Interviewer: What surface does this nanobody cover on its target, a JAB domain-containing protein from the TACK group?

Target sequence: MIIIDPCVFEAMQEFAKNSHPHEVIVLLRGEKDGDDILVTDFLLPPFGLGGQGFASFPSHMLPIDFTIMGTAHSHPSGVLRPSTGDLHNFYGRIMMIIGPPYDEPNVAAYRKNGKRVSVKLANPQQ

Starting nanobody: QVQLVESGGGLVQAGGSLRLSCAASGSLPMHSLMGWYRQAPGKQRELVAAIDTFHSTYYADSVKGRFTLSRDNAKNTVYLQMNSLKPEDTAVYYCNVINRKSYWGQGTQVTVSS

Predicted starting complex, target first:
Amino acid sequence: MIIIDPCVFEAMQEFAKNSHPHEVIVLLRGEKDGDDILVTDFLLPPFGLGGQGFASFPSHMLPIDFTIMGTAHSHPSGVLRPSTGDLHNFYGRIMMIIGPPYDEPNVAAYRKNGKRVSVKLANPQQ
Amino acid sequence: QVQLVESGGGLVQAGGSLRLSCAASGSLPMHSLMGWYRQAPGKQRELVAAIDTFHSTYYADSVKGRFTLSRDNAKNTVYLQMNSLKPEDTAVYYCNVINRKSYWGQGTQVTVSS
Repeated sequence: MIIIDPCVFEAMQEFAKNSHPHEVIVLLRGEKDGDDILVTDFLLPPFGLGGQGFASFPSHMLPIDFTIMGTAHSHPSGVLRPSTGDLHNFYGRIMMIIGPPYDEPNVAAYRKNGKRVSVKLANPQQ
Repeated sequence: QVQLVESGGGLVQAGGSLRLSCAASGSLPMHSLMGWYRQAPGKQRELVAAIDTFHSTYYADSVKGRFTLSRDNAKNTVYLQMNSLKPEDTAVYYCNVINRKSYWGQGTQVTVSS
């Protein structure tokens, strides 16, 4: 299961909304907790990308950072299924996909094998 | 309740340079994303550049290598250095800050003449 900080999730949605209809992509920072993945921040990928997942982004130039759990990117179409290209260029432990409307929890997440993973918002905290 | 103050726009000849700045007042949490969007008449608004609190940057393909975005976290200010300007860069440039919601500047006109 993926447990994401609501402030992080809302900020990602806002970024995607502002950039619509262009795709955005971010790195997800957090930690593994047993079978769960905790997402506590996002980062812009180094070296900037146009829209299509990690294939257009030189993954060998990423810093070695064990807090990076995977990626999130937007599908402006609203289709939350990964493309073949998304799966081919999968990076990290998880791939999260968000889509319009960006004021609802329209999100799906996947492992490298294409299996869907449940996403929950963390409980509110100070 | 974030207020943004933009400056630095204007008229410039093709090949010239401009530097935009945007200062945010108020409290910015660690998850904030700052950047610049632009909108030309009759066009959709597009993201130009964005920078996070850790100084990772994104640039639109149309501006890579010509524009440089930097951030001063102590002053909550971003700077967009725009070099080798082209007529296609003519637009209103809007500063944007995201913490959970978007905050927008008033917009500053950049006009690049042939």

Designer: It covers a helix bearing the target's Glu10, Glu14, Phe15 and Asn18, and a neighbouring strand and loop around Asp41 to Leu44. Numbering is sequential along each chain, with no antibody scheme. The structures are computed, and every outcome comes from comparing predicted interfaces, with nothing measured.

Interviewer: The first round is Lys101→Phe in CDR3, where the lysine only grazes target Glu14. Is the variant a weaker or stronger partner?

Designer: Weaker, the prediction says. The phenylalanine finds no lasting contact. It may be unhelpful to trade a positive charge near an acidic helix for a ring with nowhere to settle.

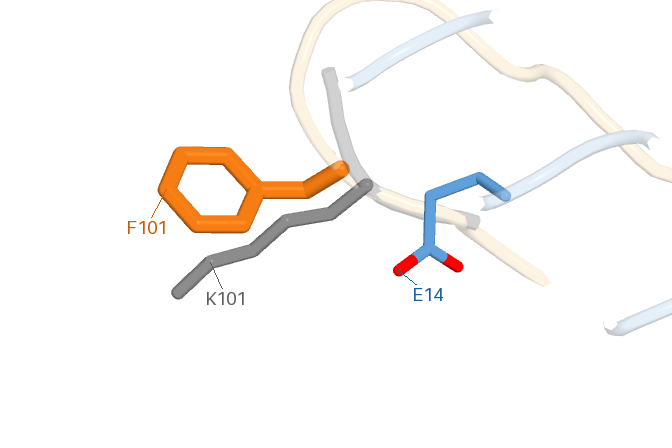
Lys101→Phe is shown with the old side chain gray, the new one orange and target Glu14 blue. These views use one predicted model apiece and draw its polar contacts as dashes; the discussion ignores those that don't recur across predictions.

Interviewer: Tyr58→Val in CDR2 comes with Arg100→Leu in CDR3. The tyrosine skims target Leu44, while the arginine rests on target Cys7 and forms a salt bridge with Glu10. How does the pair compare with the parent sequence, the best so far?

Designer: It probably matches it, so neither mutation is kept. Val58 meets the target's Leu44 and Phe54, and binder Thr57 gains a backbone hydrogen bond with target Gly48. Leu100 retains Cys7 but loses the salt bridge, so gains and losses may cancel.

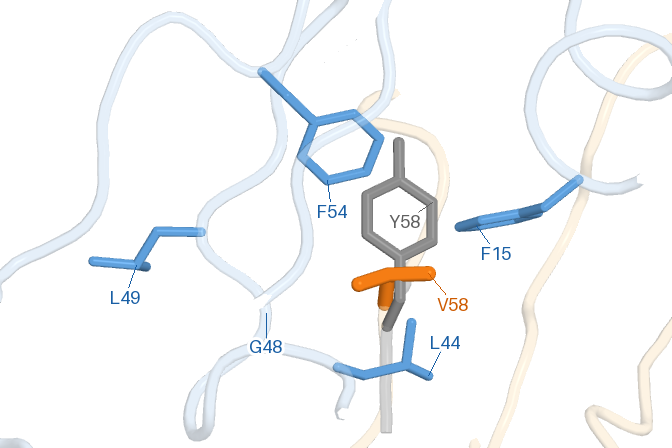
Tyr58→Val is shown with target Phe15, Leu44, Gly48, Leu49 and Phe54.

Interviewer: Phe54→Tyr and Tyr58→Ile change CDR2, where the phenylalanine lies against target Leu43 and the tyrosine brushes Leu44. Where does this variant land relative to the parent sequence?

Designer: Above it in the predictions, and both mutations carry forward. Tyr54 keeps Leu43 and adds hydrogen bonds to target Arg29 and Asp41, presumably through its hydroxyl. Ile58 covers target Phe15 and Leu44, while binder Leu47 leaves Phe15. Either mutation, or both, could be responsible.

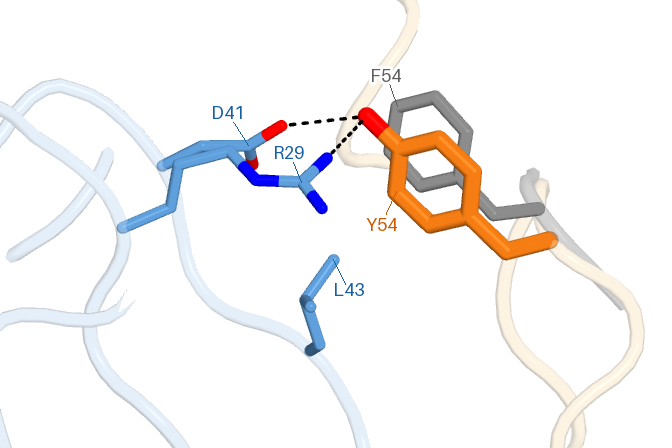
Phe54→Tyr is shown with target Arg29, Asp41 and Leu43.

Interviewer: Tyr59 in CDR2 hardly reaches target Leu49. Does Tyr59→Phe improve recognition?

Designer: No, predicted recognition is unaffected, and the parent sequence stands. The phenylalanine makes the same faint contact, suggesting the hydroxyl contributes little.

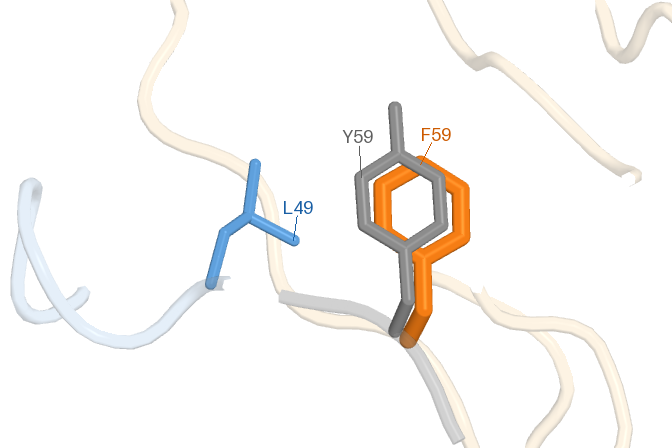
Tyr59→Phe is shown with target Leu49.

Interviewer: Tyr59→Trp changes that same peripheral residue, alongside Ile98→Leu in CDR3, where the isoleucine sits on target Ala11, Glu14 and Phe15. Should I worry about binding?

Designer: Yes, it is predicted to worsen. Trp59 only skims the target's loop, and Leu98 keeps the same neighbours. Hydrogen bonds disappear between binder Tyr54 and target Asp41, and between binder Asn96 and target Asn18. The fit may shift, but neither mutation can be blamed alone.

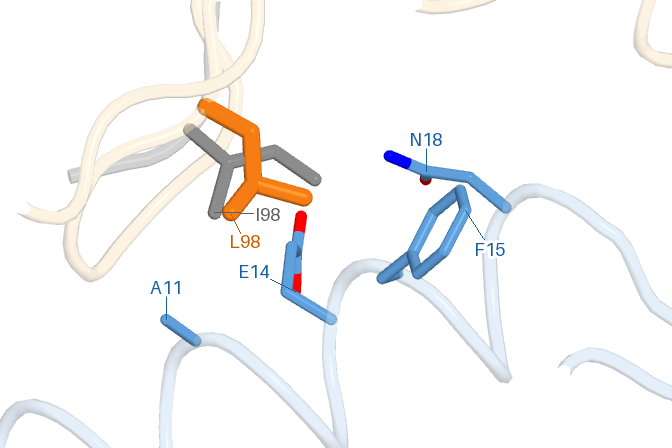
Ile98→Leu is shown with target Ala11, Glu14, Phe15 and Asn18.

Interviewer: Ile58→Thr replaces the CDR2 side chain covering target Phe15 and Leu44. Which binds more tightly, variant or parent sequence?

Designer: Neither; they are modelled as equivalent, and isoleucine stays. Thr58 holds Leu44 while binder Leu47 returns to Phe15, perhaps compensating. This hints that Tyr54 matters more in the earlier pair.

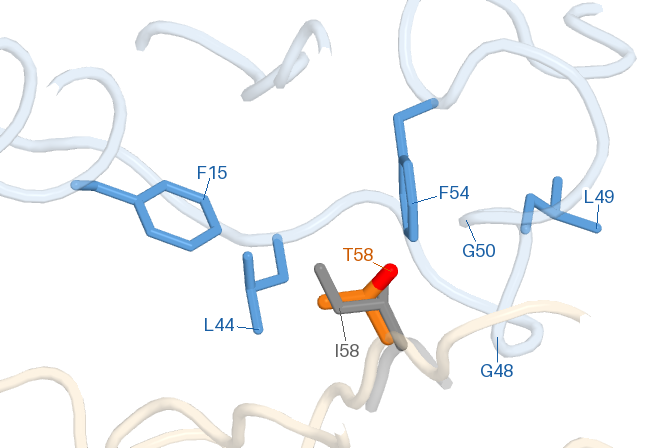
Ile58→Thr is shown with target residues including Phe15 and Leu44.

Interviewer: Leu33 in CDR1 also nestles against target Phe15 and Leu44. Does Leu33→Gln make a weaker or stronger partner?

Designer: Far weaker, by prediction. The nanobody cannot be placed reliably, so there are no new contacts to read. A polar amide probably suits this hydrophobic patch poorly, because burying it sacrifices hydrogen bonds to water.

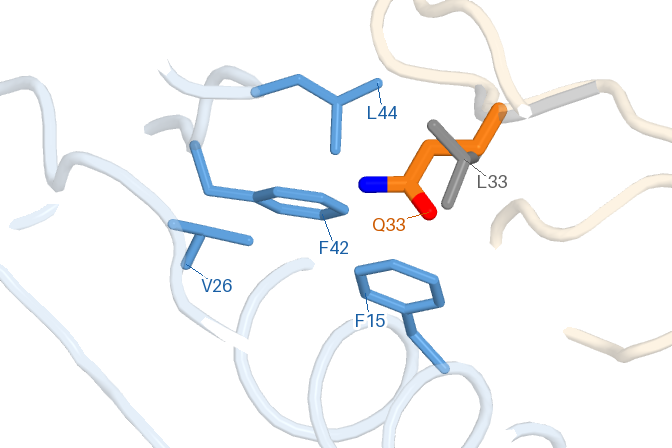
Leu33→Gln is laid onto the earlier design's pose, beside target Phe15, Val26, Phe42 and Leu44.

Interviewer: How does Leu33→Phe fare, replacing the same leucine against target Phe15 and Leu44?

Designer: It probably underperforms the parent sequence. The ring additionally reaches target Val26, Phe42 and Leu43, and binder Tyr37 gains a hydrogen bond to target Ser19. However, binder Arg100 loses its salt bridge to Glu10. The extra bulk may nudge the nanobody out of position.

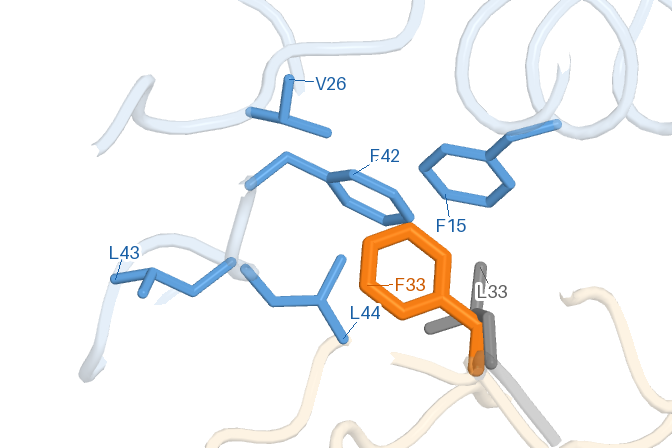
Leu33→Phe is shown with target Phe15, Val26, Phe42, Leu43 and Leu44.

Interviewer: Back in CDR2, where does Ile58→Pro land, given the isoleucine's contacts with target Phe15 and Leu44?

Designer: Below the parent sequence, as computed. Proline touches target Leu44, Gly48 and Leu49. Binder Leu47 picks up Phe15 and Leu49, and binder Leu33 reaches target Phe42. Since threonine gives up Phe15 without penalty, proline's constrained backbone is the likelier problem.

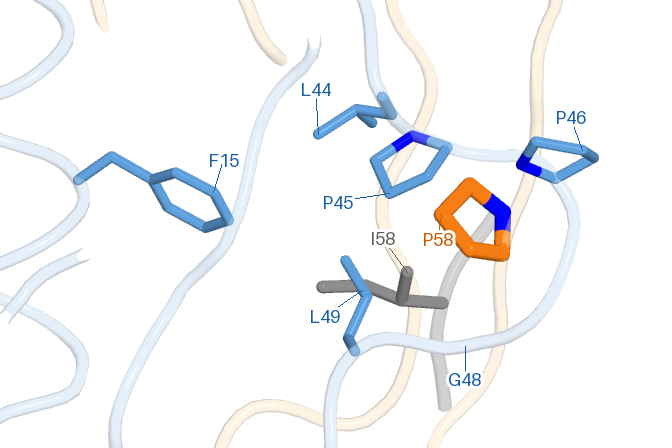
Ile58→Pro is shown with target residues including Phe15, Leu44, Gly48 and Leu49.

Interviewer: Ser102 in CDR3 hydrogen-bonds to target Glu14 and Asn18. Does Ser102→Gln improve recognition?

Designer: No, predicted recognition worsens. Glutamine bonds to the same partners, so the contacts don't explain it. A longer, more flexible side chain may cost more to hold still.

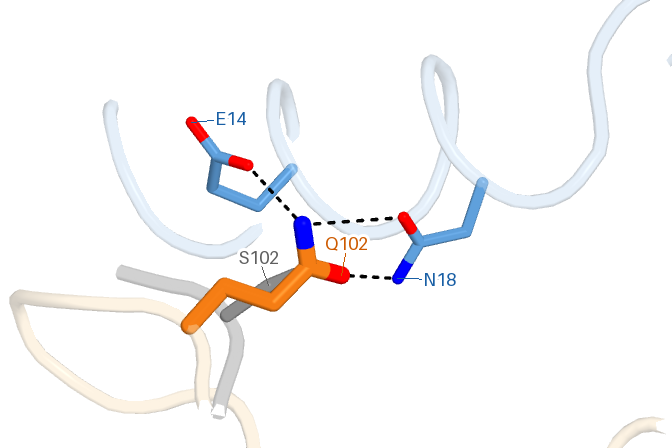
Ser102→Gln is shown with target Glu14 and Asn18.

Interviewer: Thr57 in CDR2 lightly brushes target Leu44, Pro45 and Gly48. Is Thr57→Val cause for concern?

Designer: No, it is expected to leave binding alone, and it is not kept. Valine has no persistent contact, so this side chain probably matters little.

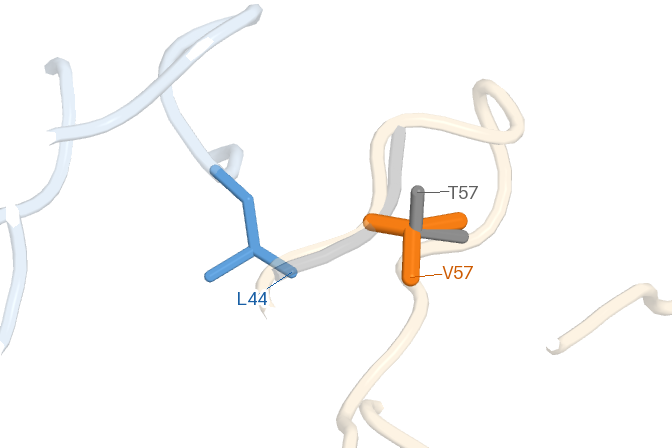
Thr57→Val is shown with target Leu44.

Interviewer: Its CDR2 neighbour Ser56 leans on target Leu44. Which binds more tightly, Ser56→Val or the parent sequence?

Designer: Neither, according to the prediction, so serine stays. Valine adds contact with target Pro46, apparently too little to matter.

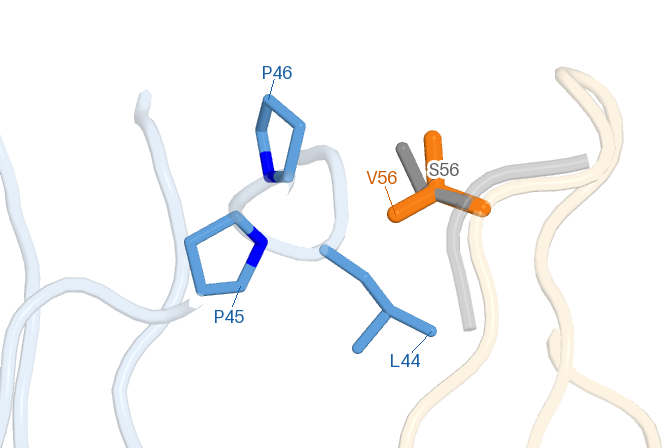
Ser56→Val is shown with target Leu44, Pro45 and Pro46.

Interviewer: His31 in CDR1 rests against target Asp41. Is the His31→Asp variant a weaker or stronger partner?

Designer: Apparently neither, as modelled, and histidine remains. Aspartate makes no stable contact, but binder Leu33 gains target Phe42, and the backbone of binder Ser102 hydrogen-bonds to target Glu14. Those may offset the loss.

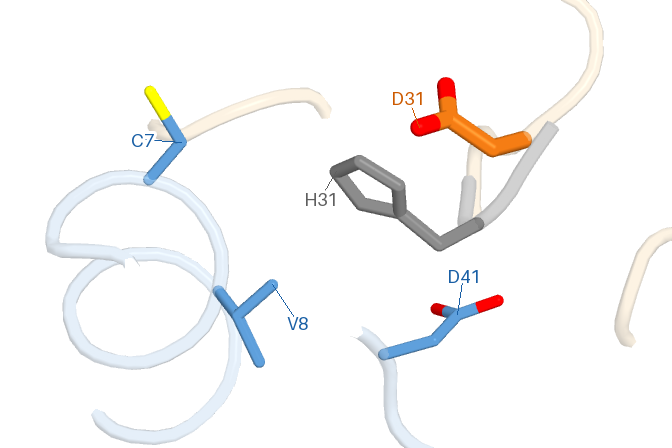
His31→Asp is shown with target Cys7, Val8 and Asp41.

Interviewer: How does Ser56→Tyr compare, replacing that CDR2 serine on target Leu44?

Designer: It probably matches the parent sequence, which stays. The ring spreads across target Leu43, Leu44 and Pro46, suggesting that simply covering more surface here earns nothing.

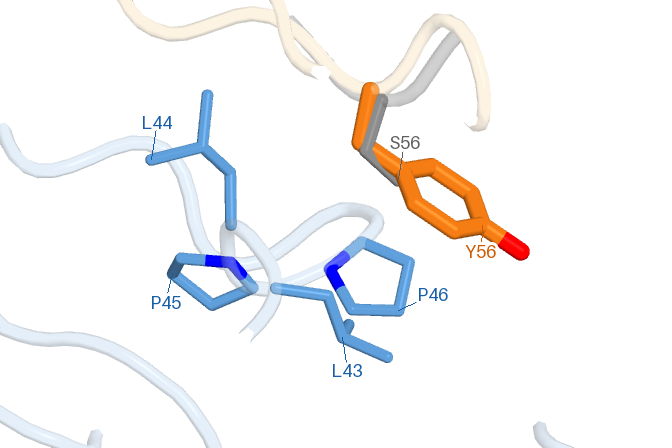
Ser56→Tyr is shown with target Leu43, Leu44, Pro45 and Pro46.

Interviewer: And where does Ser56→Asn land, from the same starting contact with target Leu44?

Designer: Above the parent sequence in the predictions, so it carries forward. Asparagine touches target Leu44 and Pro46, just as valine does, so packing alone doesn't explain the gain. Its amide may suit the loop's polar backbone.

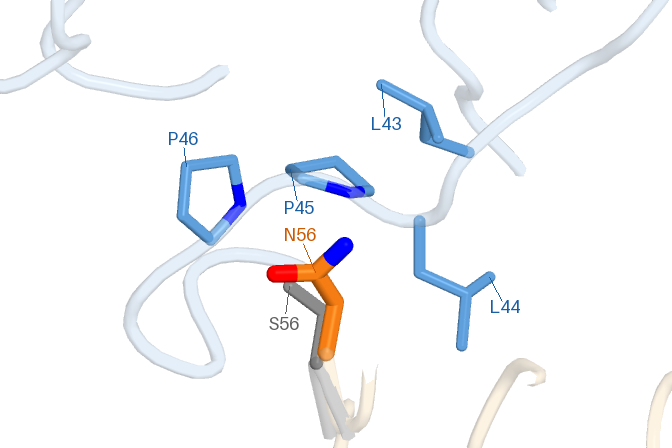
Ser56→Asn is shown with target Leu43, Leu44, Pro45 and Pro46.

Interviewer: Met30 in CDR1 has no consistent contact with the target. Does Met30→Arg improve recognition?

Designer: Yes, predicted recognition improves, and the mutation joins the parent sequence. Arg30 lies against target Asp41, and binder Arg100 adds packing against target Glu10. A positive charge near the aspartate plausibly helps, although no salt bridge appears there.

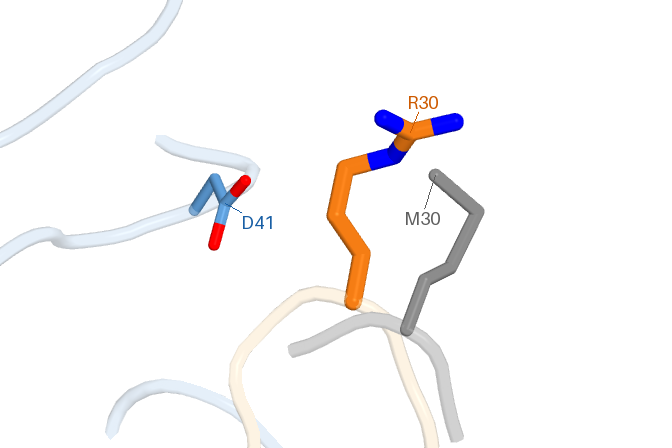
Met30→Arg is shown with target Asp41.

Interviewer: Ile98→Met changes the CDR3 residue seated on target Ala11, Glu14 and Phe15. Should I worry?

Designer: Yes, binding is predicted to worsen. Methionine trades target Ala11 for Asn18. Binder Ser102 loses its packing against Glu14, although binder Tyr37 gains a hydrogen bond to target Ser19. Isoleucine's compact, branched shape may fit this helix better.

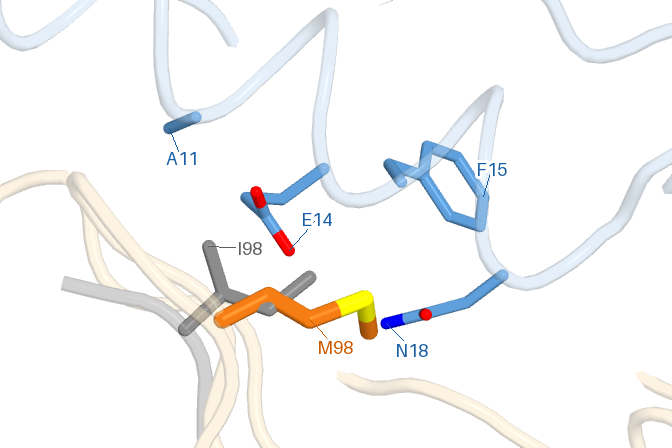
Ile98→Met is shown with target Ala11, Glu14, Phe15 and Asn18.

Interviewer: Asp52 in CDR2 contacts target Leu43 and Leu44, and hydrogen-bonds to the latter's backbone. Which binds more tightly, Asp52→Lys or the parent sequence?

Designer: The parent sequence is predicted to. Lysine still touches Leu44, forms a salt bridge with target Asp41 and bonds to the backbone of target Phe42 instead. Binder Leu47 and Asn56 gain packing, but binder His31 and Leu33 lose Phe42, and binder Tyr54 loses its bond to target Arg29. The long side chain seems to disrupt more than it adds.

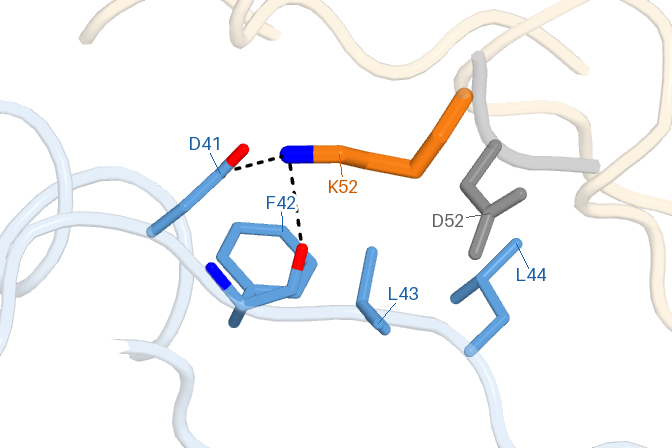
Asp52→Lys is shown with target Asp41, Phe42, Leu43 and Leu44.

Interviewer: Which design comes out best overall?

Designer: The one carrying Met30→Arg, Phe54→Tyr, Ser56→Asn and Tyr58→Ile. It is predicted to be far better than the start, with a confidently modelled interface in which Asn56 also hydrogen-bonds to the backbone of target Leu44.

Final nanobody: QVQLVESGGGLVQAGGSLRLSCAASGSLPRHSLMGWYRQAPGKQRELVAAIDTYHNTIYADSVKGRFTLSRDNAKNTVYLQMNSLKPEDTAVYYCNVINRKSYWGQGTQVTVSS

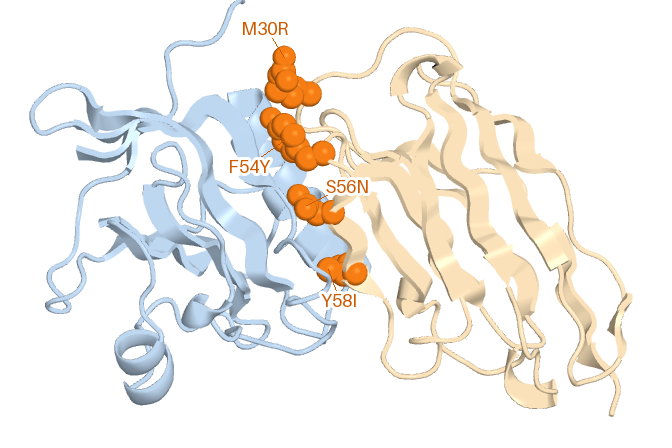
The whole final complex is shown with the target pale blue, the binder pale orange and side chains that differ from the start as orange spheres.

Interviewer: So what does this target want from a binder?

Designer: The predictions favor a hydrophobic centre of moderate bulk, with binder Leu33 on target Phe15 and Leu44, and binder Ile98 against the helix. Binder position 58 accepts isoleucine or threonine.

Around that centre, they favor well-placed polar groups. The binder's Asp52 and Asn56 engage the backbone of target Leu44, its Tyr54 reaches target Arg29 and Asp41, and its Arg30 sits beside that same aspartate. Along the helix, the binder's small Ser102 bonds to target Glu14 and Asn18, and its Arg100 pairs with Glu10. Binder positions 31, 57 and 59 look more forgiving.

Above all, they disfavor polar glutamine at binder position 33. They also count against phenylalanine at 33 or 101, lysine at 52, proline at 58, methionine at 98 and glutamine at 102. Extra contacts alone are a poor guide here, especially when they displace existing ones.